Substitutions in a nanobody against a DUF1801 protein

The target is a DUF1801 domain-containing protein from Micrococcales, possibly a single domain of it. Its site combines a helix, several strands and loops, and is rich in aromatic residues.

Target sequence: MTAADTPAAATPGTVDEYVAGFPDDVRPVLEQVRDALRRALPGAEEKIRYGMPALMFADRYGIHFAGWKKHVGLYPVGELEPDLEVEVAPHRAKKDTLQFFYRDDVPYELIERVARSLAQRHTG

Starting nanobody, numbered sequentially along the chain: QVQLQESGGGLVQPGGSLRLSCAASGSIDDLNSVGWYRQPPGKQREWVATIYYFGITKYADSVKGRFAISRDNAKNTVYLQMNDLKPEDTAVYYCNAGIELEESWGQGTQVTVSS

The predicted pose of the binder on its target:
């Protein structure tokens, strides 16, 4: 077994600890994104993967979010049903990435619907 | 894609110190986290320490109080200061960085603690 065979992404730490490390003006945004994902994925295991929070909704699938200087990123968000895709279009960046800038109103209800759609596509 | 290069490994006596470096090809401010892992002889790779984008550090229980992770953004380098080394710290040490859903690993640097 080589170094390249190391299991991906298992990073110790908790989502609580991750969020608590952010400035006071960012932390509530991250908590609300987390809450939106929790509503979409009741009972999902929360863990740190790739150095960021993930909520797991299938054997090896999870939706991840990360706080940055100016935005929250959501990963991965593949192709969605047409009406939902129209709504997320302003937030699309790079393949399978959504970005939500702090200076705009972050649309937590849209994030919840995105996460619910992704979970349904992977589970059934 | 970020490339990582470890350095600073070597042979040291028990109780000694080493400082490992992980040089990144791009800005470390663009990474979710940078971590150190180690693979002892005949064992699975295990986590050692991580420094997150916002500067919080975390350590495995086995190294708390002896190891310190830090970063120098100007040099795009993350360090692992290892003090009070013990034979059980013998391993190949790897740095790892996450950026979005990708991760990069260095090639590793050998640390051997032997009397």
């Amino acid at each position: 077994m080589t170094a390249a065979d190391t299991p991906a992404a298992a990073t110790p730490g908790t989502v609580d600890e991750y969020v608590a490390g952010f400035p006071d003006d960012v932390r509530p945004v991250l908590e609300q994104v987390r809450d939106a994902l929790r509503r979409a994925l009741p009972g999902a295991e929360e863990k740190i993967r790739y150095g960021m929070p993930a909520l797991m909704f299938a054997d090896r699938y999870g939706i991840h979010f990360a706080g940055w200087k100016k935005h929250v990123g959501l990963y991965p968000v593949g192709e969605l049903e047409p009406d939902l895709e129209v709504e997320v279009a302003p937030h699309r960046a790079k393949k399978d990435t959504l970005q939500f800038f702090y200076r705009d109103d972050v649309p937590y209800e849209l994030i919840e619907r995105v996460a619910r759609s992704l979970a349904q596509r992977h589970t059934g | 894609q970020v490339q990582l290069q470890e350095s600073g490994g070597g042979l040291v006596q028990p109780g000694g110190s080493l400082r490992l470096s992980c040089a990144a090809s791009g800005s470390i401010d663009d990474l979710n986290s940078v971590g150190w892992y180690r693979q002892p002889p005949g064992k699975q790779r295990e986590w050692v320490a991580t420094i997150y984008y916002f500067g919080i550090t975390k350590y495995a229980d086995s190294v708390k109080g002896r190891f310190a992770i830090s970063r120098d953004n100007a040099k795009n380098t993350v360090y692992l200061q290892m003090n009070d080394l013990k034979p059980e710290d013998t391993a190949v040490y790897y740095c790892n960085a996450g950026i979005e859903l990708e991760e990069s690993w260095g090639q590793g640097t050998q640390v051997t603690v032997s009397s």

All structures and effects reported here come from computed predictions, not measurements. Each mutant is made from and compared with the incumbent, the best design so far, and its substitutions are kept only if it takes that place.

The L101F, E103V mutant is predicted to be a much weaker binder than the starting design. In the binder's CDR3, Leu101 originally rests against target Tyr50, Met52, His64, Tyr75 and Pro76, and Glu103 against Ala8 and Tyr50. The mutant cannot be placed reliably, so contacts offer no explanation.

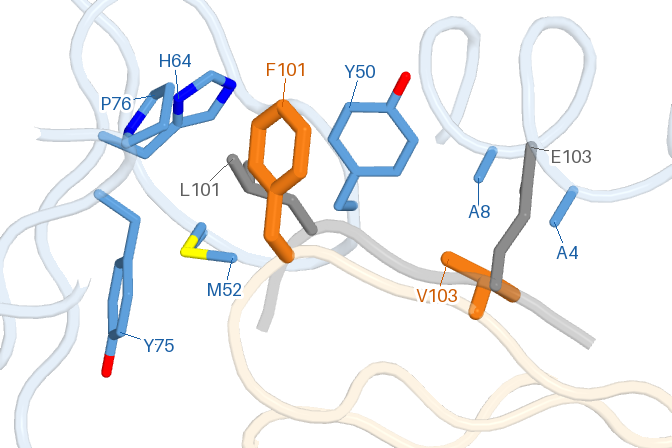
L101F and E103V near target Tyr50, Met52, His64, Tyr75 and Pro76, with old side chains gray, new ones orange and target residues blue. These views use one predicted model apiece and draw its polar contacts as dashes; only those that persist from model to model count as bonds in the text.

As a result of E103I, predicted affinity is gained, and this mutant becomes the incumbent. Ile103 keeps the contact with target Tyr50 but leaves Ala8, while binder Asn32 and Tyr52 reach target Met52 and Ile48, respectively. A hydrocarbon side chain probably suits the tyrosine ring better than a carboxylate does.

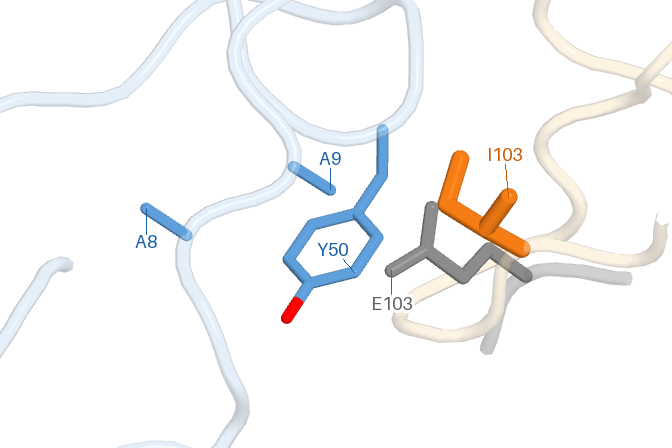
E103I beside target Ala8, Ala9 and Tyr50.

The S33L mutant is set against the incumbent, and its modelled binding is far inferior. In CDR1, Ser33 only grazes target Thr11, Tyr50 and Gly51. Leucine presses on Gly51, and binder Tyr52 loses target Thr11, Ile48 and Gly51, suggesting that the added bulk displaces this neighbor.

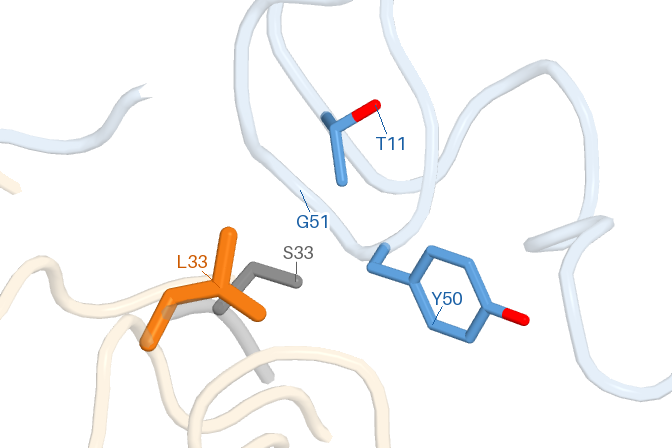
S33L with target Thr11, Tyr50 and Gly51.

Should Y53S and L101I be made, recognition is expected to deteriorate. In CDR2, binder Tyr53 lies against target Trp68 and hydrogen-bonds to the Lys69 backbone, and serine does neither. Ile101 retains leucine's partners except target Met52. Losing the ring is a plausible cause, but the two effects are not separated.

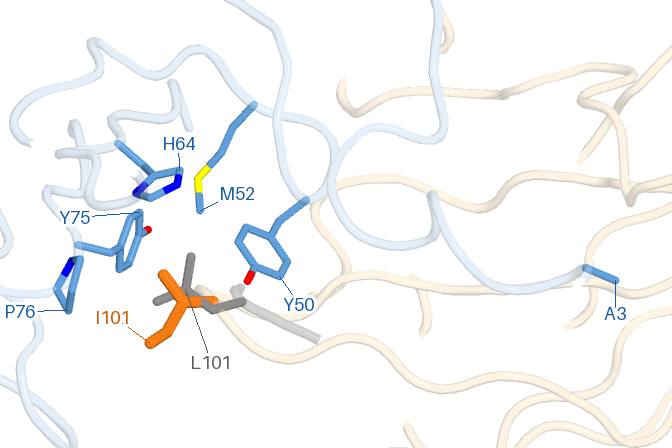
L101I among target Tyr50, Met52, His64, Tyr75 and Pro76.

The F54H, L101V mutant is a stronger predicted binder and replaces the incumbent. Binder Phe54 touches target Phe22 and Pro23, whereas histidine meets Tyr18, Gly21 and Phe22 and hydrogen-bonds to the Tyr18 backbone. Val101 gives up only target Met52. A ring with polar nitrogens may suit this helix, although either substitution could contribute.

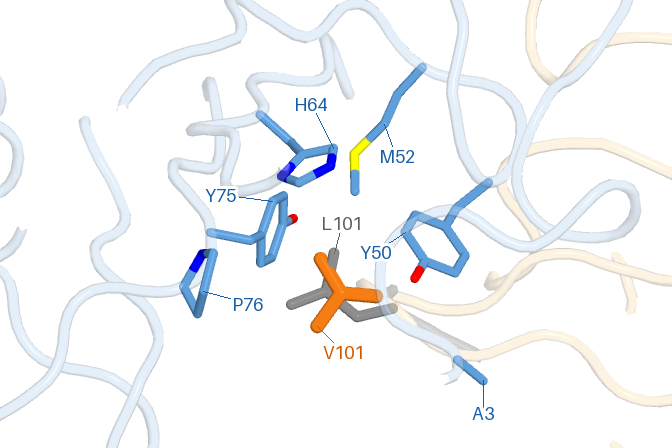
L101V among target Tyr50, Met52, His64, Tyr75 and Pro76.

With H54F and V101I, computed affinity is lost. Phenylalanine returns to target Phe22 and Pro23 and cannot bond to the Tyr18 backbone, while Ile101 touches the same residues as valine. This points toward His54 as the useful feature, without excluding a cost from isoleucine's extra carbon.

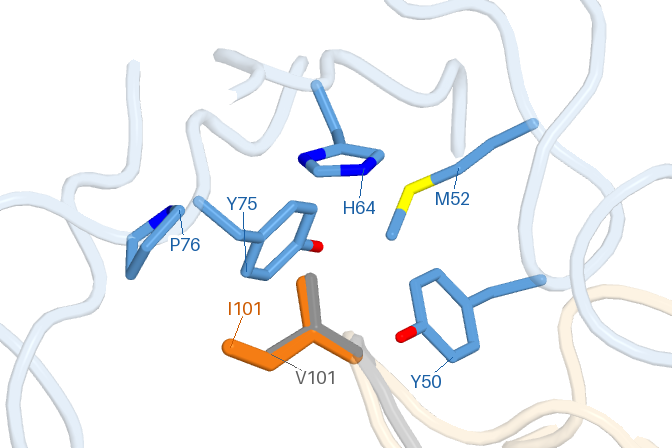
V101I with target Tyr50, His64, Tyr75 and Pro76.

The Y53H mutant is practically indistinguishable from the incumbent in predicted binding and is not retained. Histidine stays on target Trp68, leaves Phe22, and trades a backbone hydrogen bond at Lys69 for one at Gly67. One polar ring apparently stands in for the other.

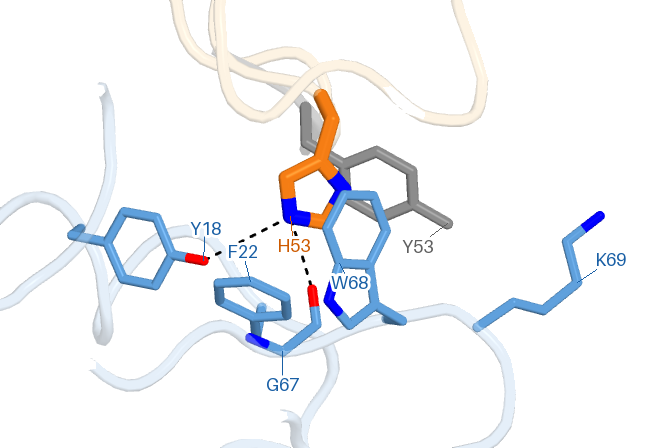
Y53H near target Phe22, Gly67, Trp68 and Lys69.

If L31K and G98Y are introduced, modelled recognition deteriorates sharply. Binder residue 31 skims target Trp68 in either form. In CDR3, Tyr98 leans on target Tyr50, which glycine hardly reaches, but the nanobody shifts and its Asn32 loses a hydrogen bond to the Tyr50 backbone. Crowding by the new ring is one possible cause.

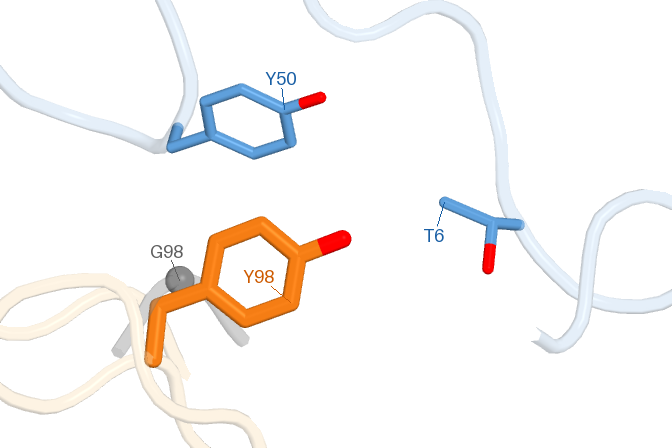
G98Y with target Thr6 and Tyr50.

The S33N, I103L mutant is expected to bind much more weakly than the incumbent. Both positions originally border target Tyr50, Ser33 loosely and Ile103 closely. No dependable binding arrangement emerges, leaving the loss unexplained, although it fits the earlier sign that position 33 has little room.

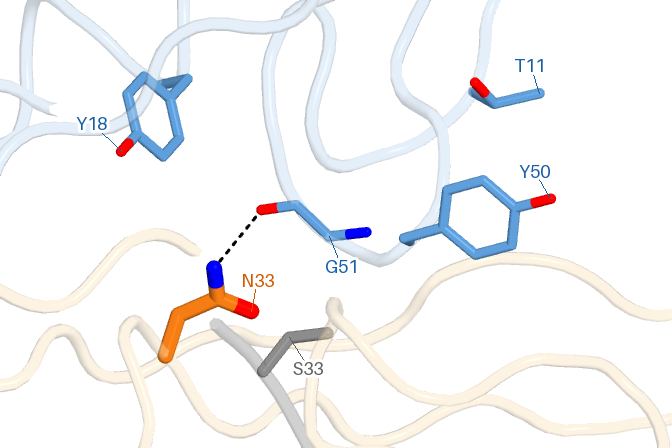
S33N near target Thr11, Tyr18, Tyr50 and Gly51.

Y52W and Y53H together bring a predicted gain in affinity, and both pass into the incumbent. Binder Tyr52 touches target Thr11 and Gly51 and hydrogen-bonds to the Pro12 backbone. The larger tryptophan spans Pro12, Tyr18 and Gly51 and bonds to the Gly51 backbone instead. His53 contacts target Phe22 and Trp68 and bonds to the Gly67 backbone. Since Y53H alone is about neutral, the gain probably comes from tryptophan, by itself or in concert with histidine.

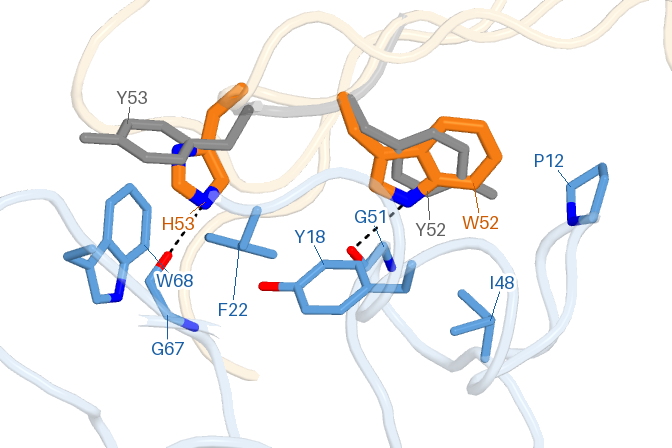
Y52W and Y53H with target Pro12, Tyr18, Phe22, Gly51, Gly67 and Trp68.

Against this incumbent, the N32H mutant shows far inferior computed binding. Histidine hydrogen-bonds to target Tyr18 and the Gly51 backbone and touches Ala66 and Trp68, but forfeits asparagine's bond to the Tyr50 backbone. Binder Trp52 also leaves target Pro12, and His54 loses its bond to Tyr18. The new contacts seem not to compensate for those they disturb.

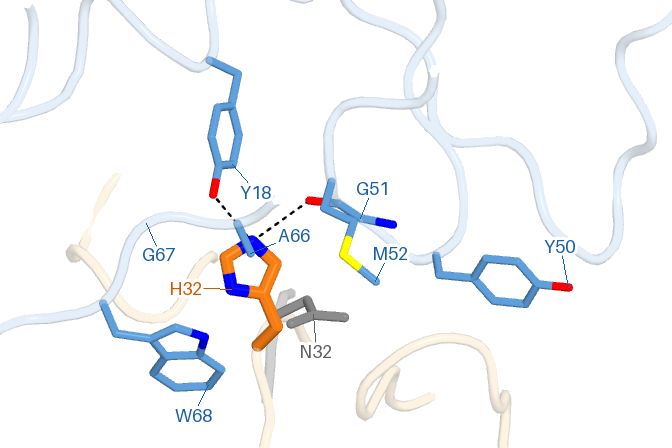
N32H near target Tyr18, Tyr50, Gly51, Ala66 and Trp68.

Should N32I and H53Y be made, recognition is predicted to deteriorate greatly. Ile32 meets target Met52, Ala66 and Trp68 but has no polar group for the Tyr50 backbone. Tyr53 touches target Trp68 and Lys69 without bonding to Gly67. The nanobody moves, and its His54 loses the bond to target Tyr18. The missing backbone bonds may together account for the result.

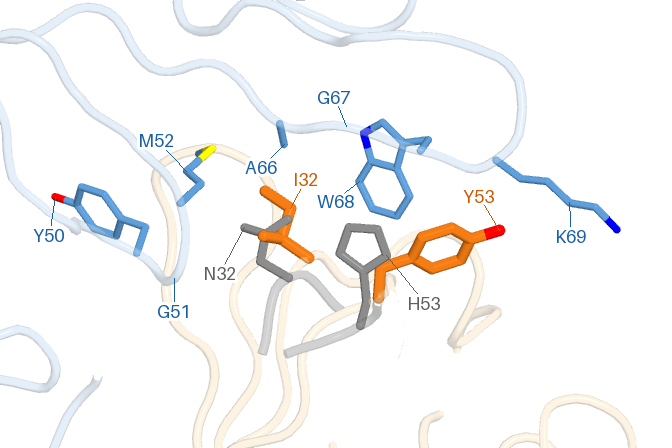
N32I and H53Y with target Tyr50, Met52, Ala66, Gly67, Trp68 and Lys69.

The K58N mutant is essentially no different from the incumbent in modelled binding, so lysine stays. In CDR2, Lys58 touches target Gly13 and forms a salt bridge with Glu17, which asparagine only brushes. Binder Trp52 leaves target Pro12 for Gly13, Glu17 and Ile48. The salt bridge appears dispensable, perhaps because these contacts offset it.

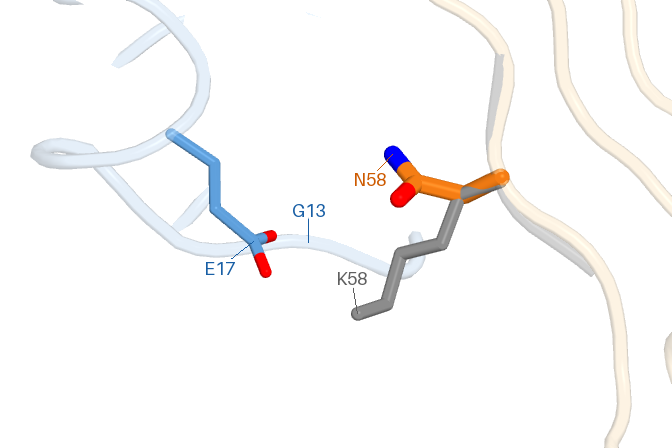
K58N beside target Gly13 and Glu17.

As a result of N32M, much of the predicted affinity is lost. Methionine keeps target Gly51 and adds Met52, Trp68 and Tyr75, yet the bond to the Tyr50 backbone disappears and binder Trp52 leaves target Pro12. Every replacement of Asn32 removes that bond, suggesting that a short, well-placed amide matters more than extra packing.

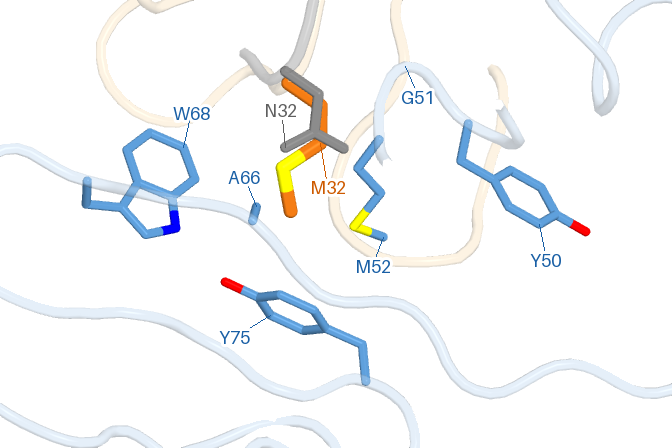
N32M with target Tyr50, Gly51, Met52, Trp68 and Tyr75.

The D30F, K58Y mutant proves far inferior to the incumbent in computed binding. It replaces two charged binder residues with aromatic ones: Asp30, at the fringe of target Trp68, and Lys58, paired with Glu17. Its placement is too uncertain to reveal a cause, though K58N argues against blaming the lost salt bridge alone.

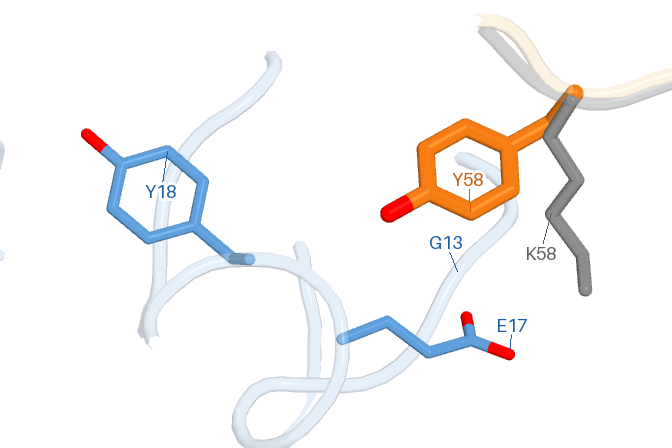
K58Y near target Gly13, Glu17 and Tyr18, with the mutant laid onto the earlier design's pose.

With T50W and G98E, recognition is expected to worsen markedly. Binder residue 50, in CDR2, makes only glancing contact with target Pro12 as either threonine or tryptophan. Glu98 adds contact with target Tyr50 and a bond to the Gly51 backbone, but binder Trp52 and Val101 lose target Pro12 and Tyr75, respectively. Either enlargement may disturb the existing fit.

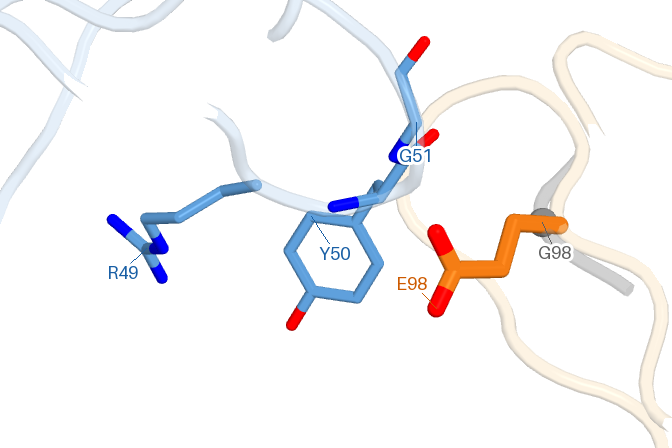
G98E beside target Arg49, Tyr50 and Gly51.

The H53F mutant is predicted to be a weaker binder than the incumbent. Phenylalanine keeps target Trp68 but loses Phe22 and the bond to the Gly67 backbone, and binder Trp52 loses its bond to target Gly51. This position seems to prefer a ring that can also form a hydrogen bond.

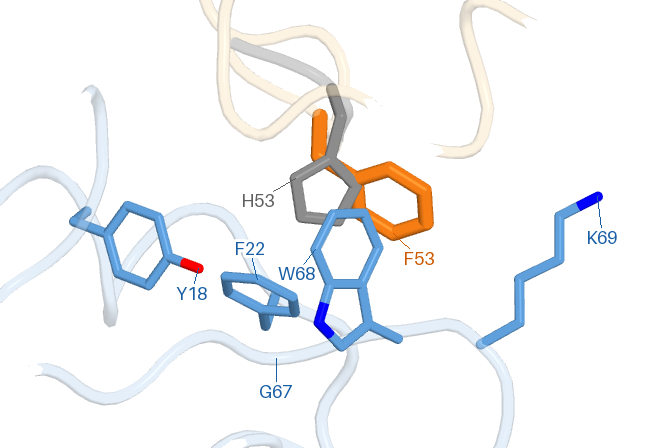
H53F near target Phe22, Gly67, Trp68 and Lys69.

The best design overall is the Y52W, Y53H mutant, which also carries E103I, F54H and L101V. Its interface is modelled with confidence, and its predicted binding is far better than that of the starting nanobody.

Final sequence: QVQLQESGGGLVQPGGSLRLSCAASGSIDDLNSVGWYRQPPGKQREWVATIWHHGITKYADSVKGRFAISRDNAKNTVYLQMNDLKPEDTAVYYCNAGIEVEISWGQGTQVTVSS

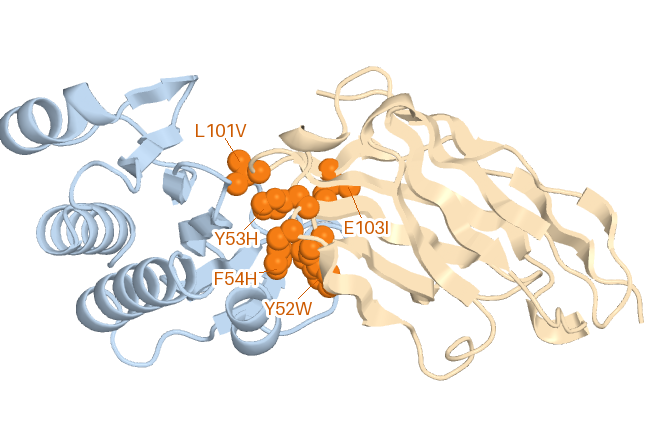
The whole final complex, with the target pale blue, the binder pale orange and side chains that differ from the start as orange spheres.

The predictions favor a binder that combines packing on the target's aromatic residues with hydrogen bonds to its backbone. In CDR1, that means asparagine at 32, bonded to target Tyr50. In CDR2, it means polar rings: tryptophan at 52 against target Pro12, Tyr18 and Gly51, histidine at 53 by Gly67 and Trp68, and histidine at 54 by Tyr18 and Phe22. In CDR3, branched hydrophobic residues are favored, with isoleucine at 103 on target Tyr50 and valine at 101 against Tyr50, His64, Tyr75 and Pro76, although valine is never tested alone. Binder Glu100 forms a salt bridge with target Lys94 but is never varied, and the bridge from Lys58 to target Glu17 appears optional. The predictions disfavor replacing Asn32, removing the polar ring at 53 and enlarging Ser33. Bulk at Gly98 also looks risky, though it is tried only alongside other substitutions.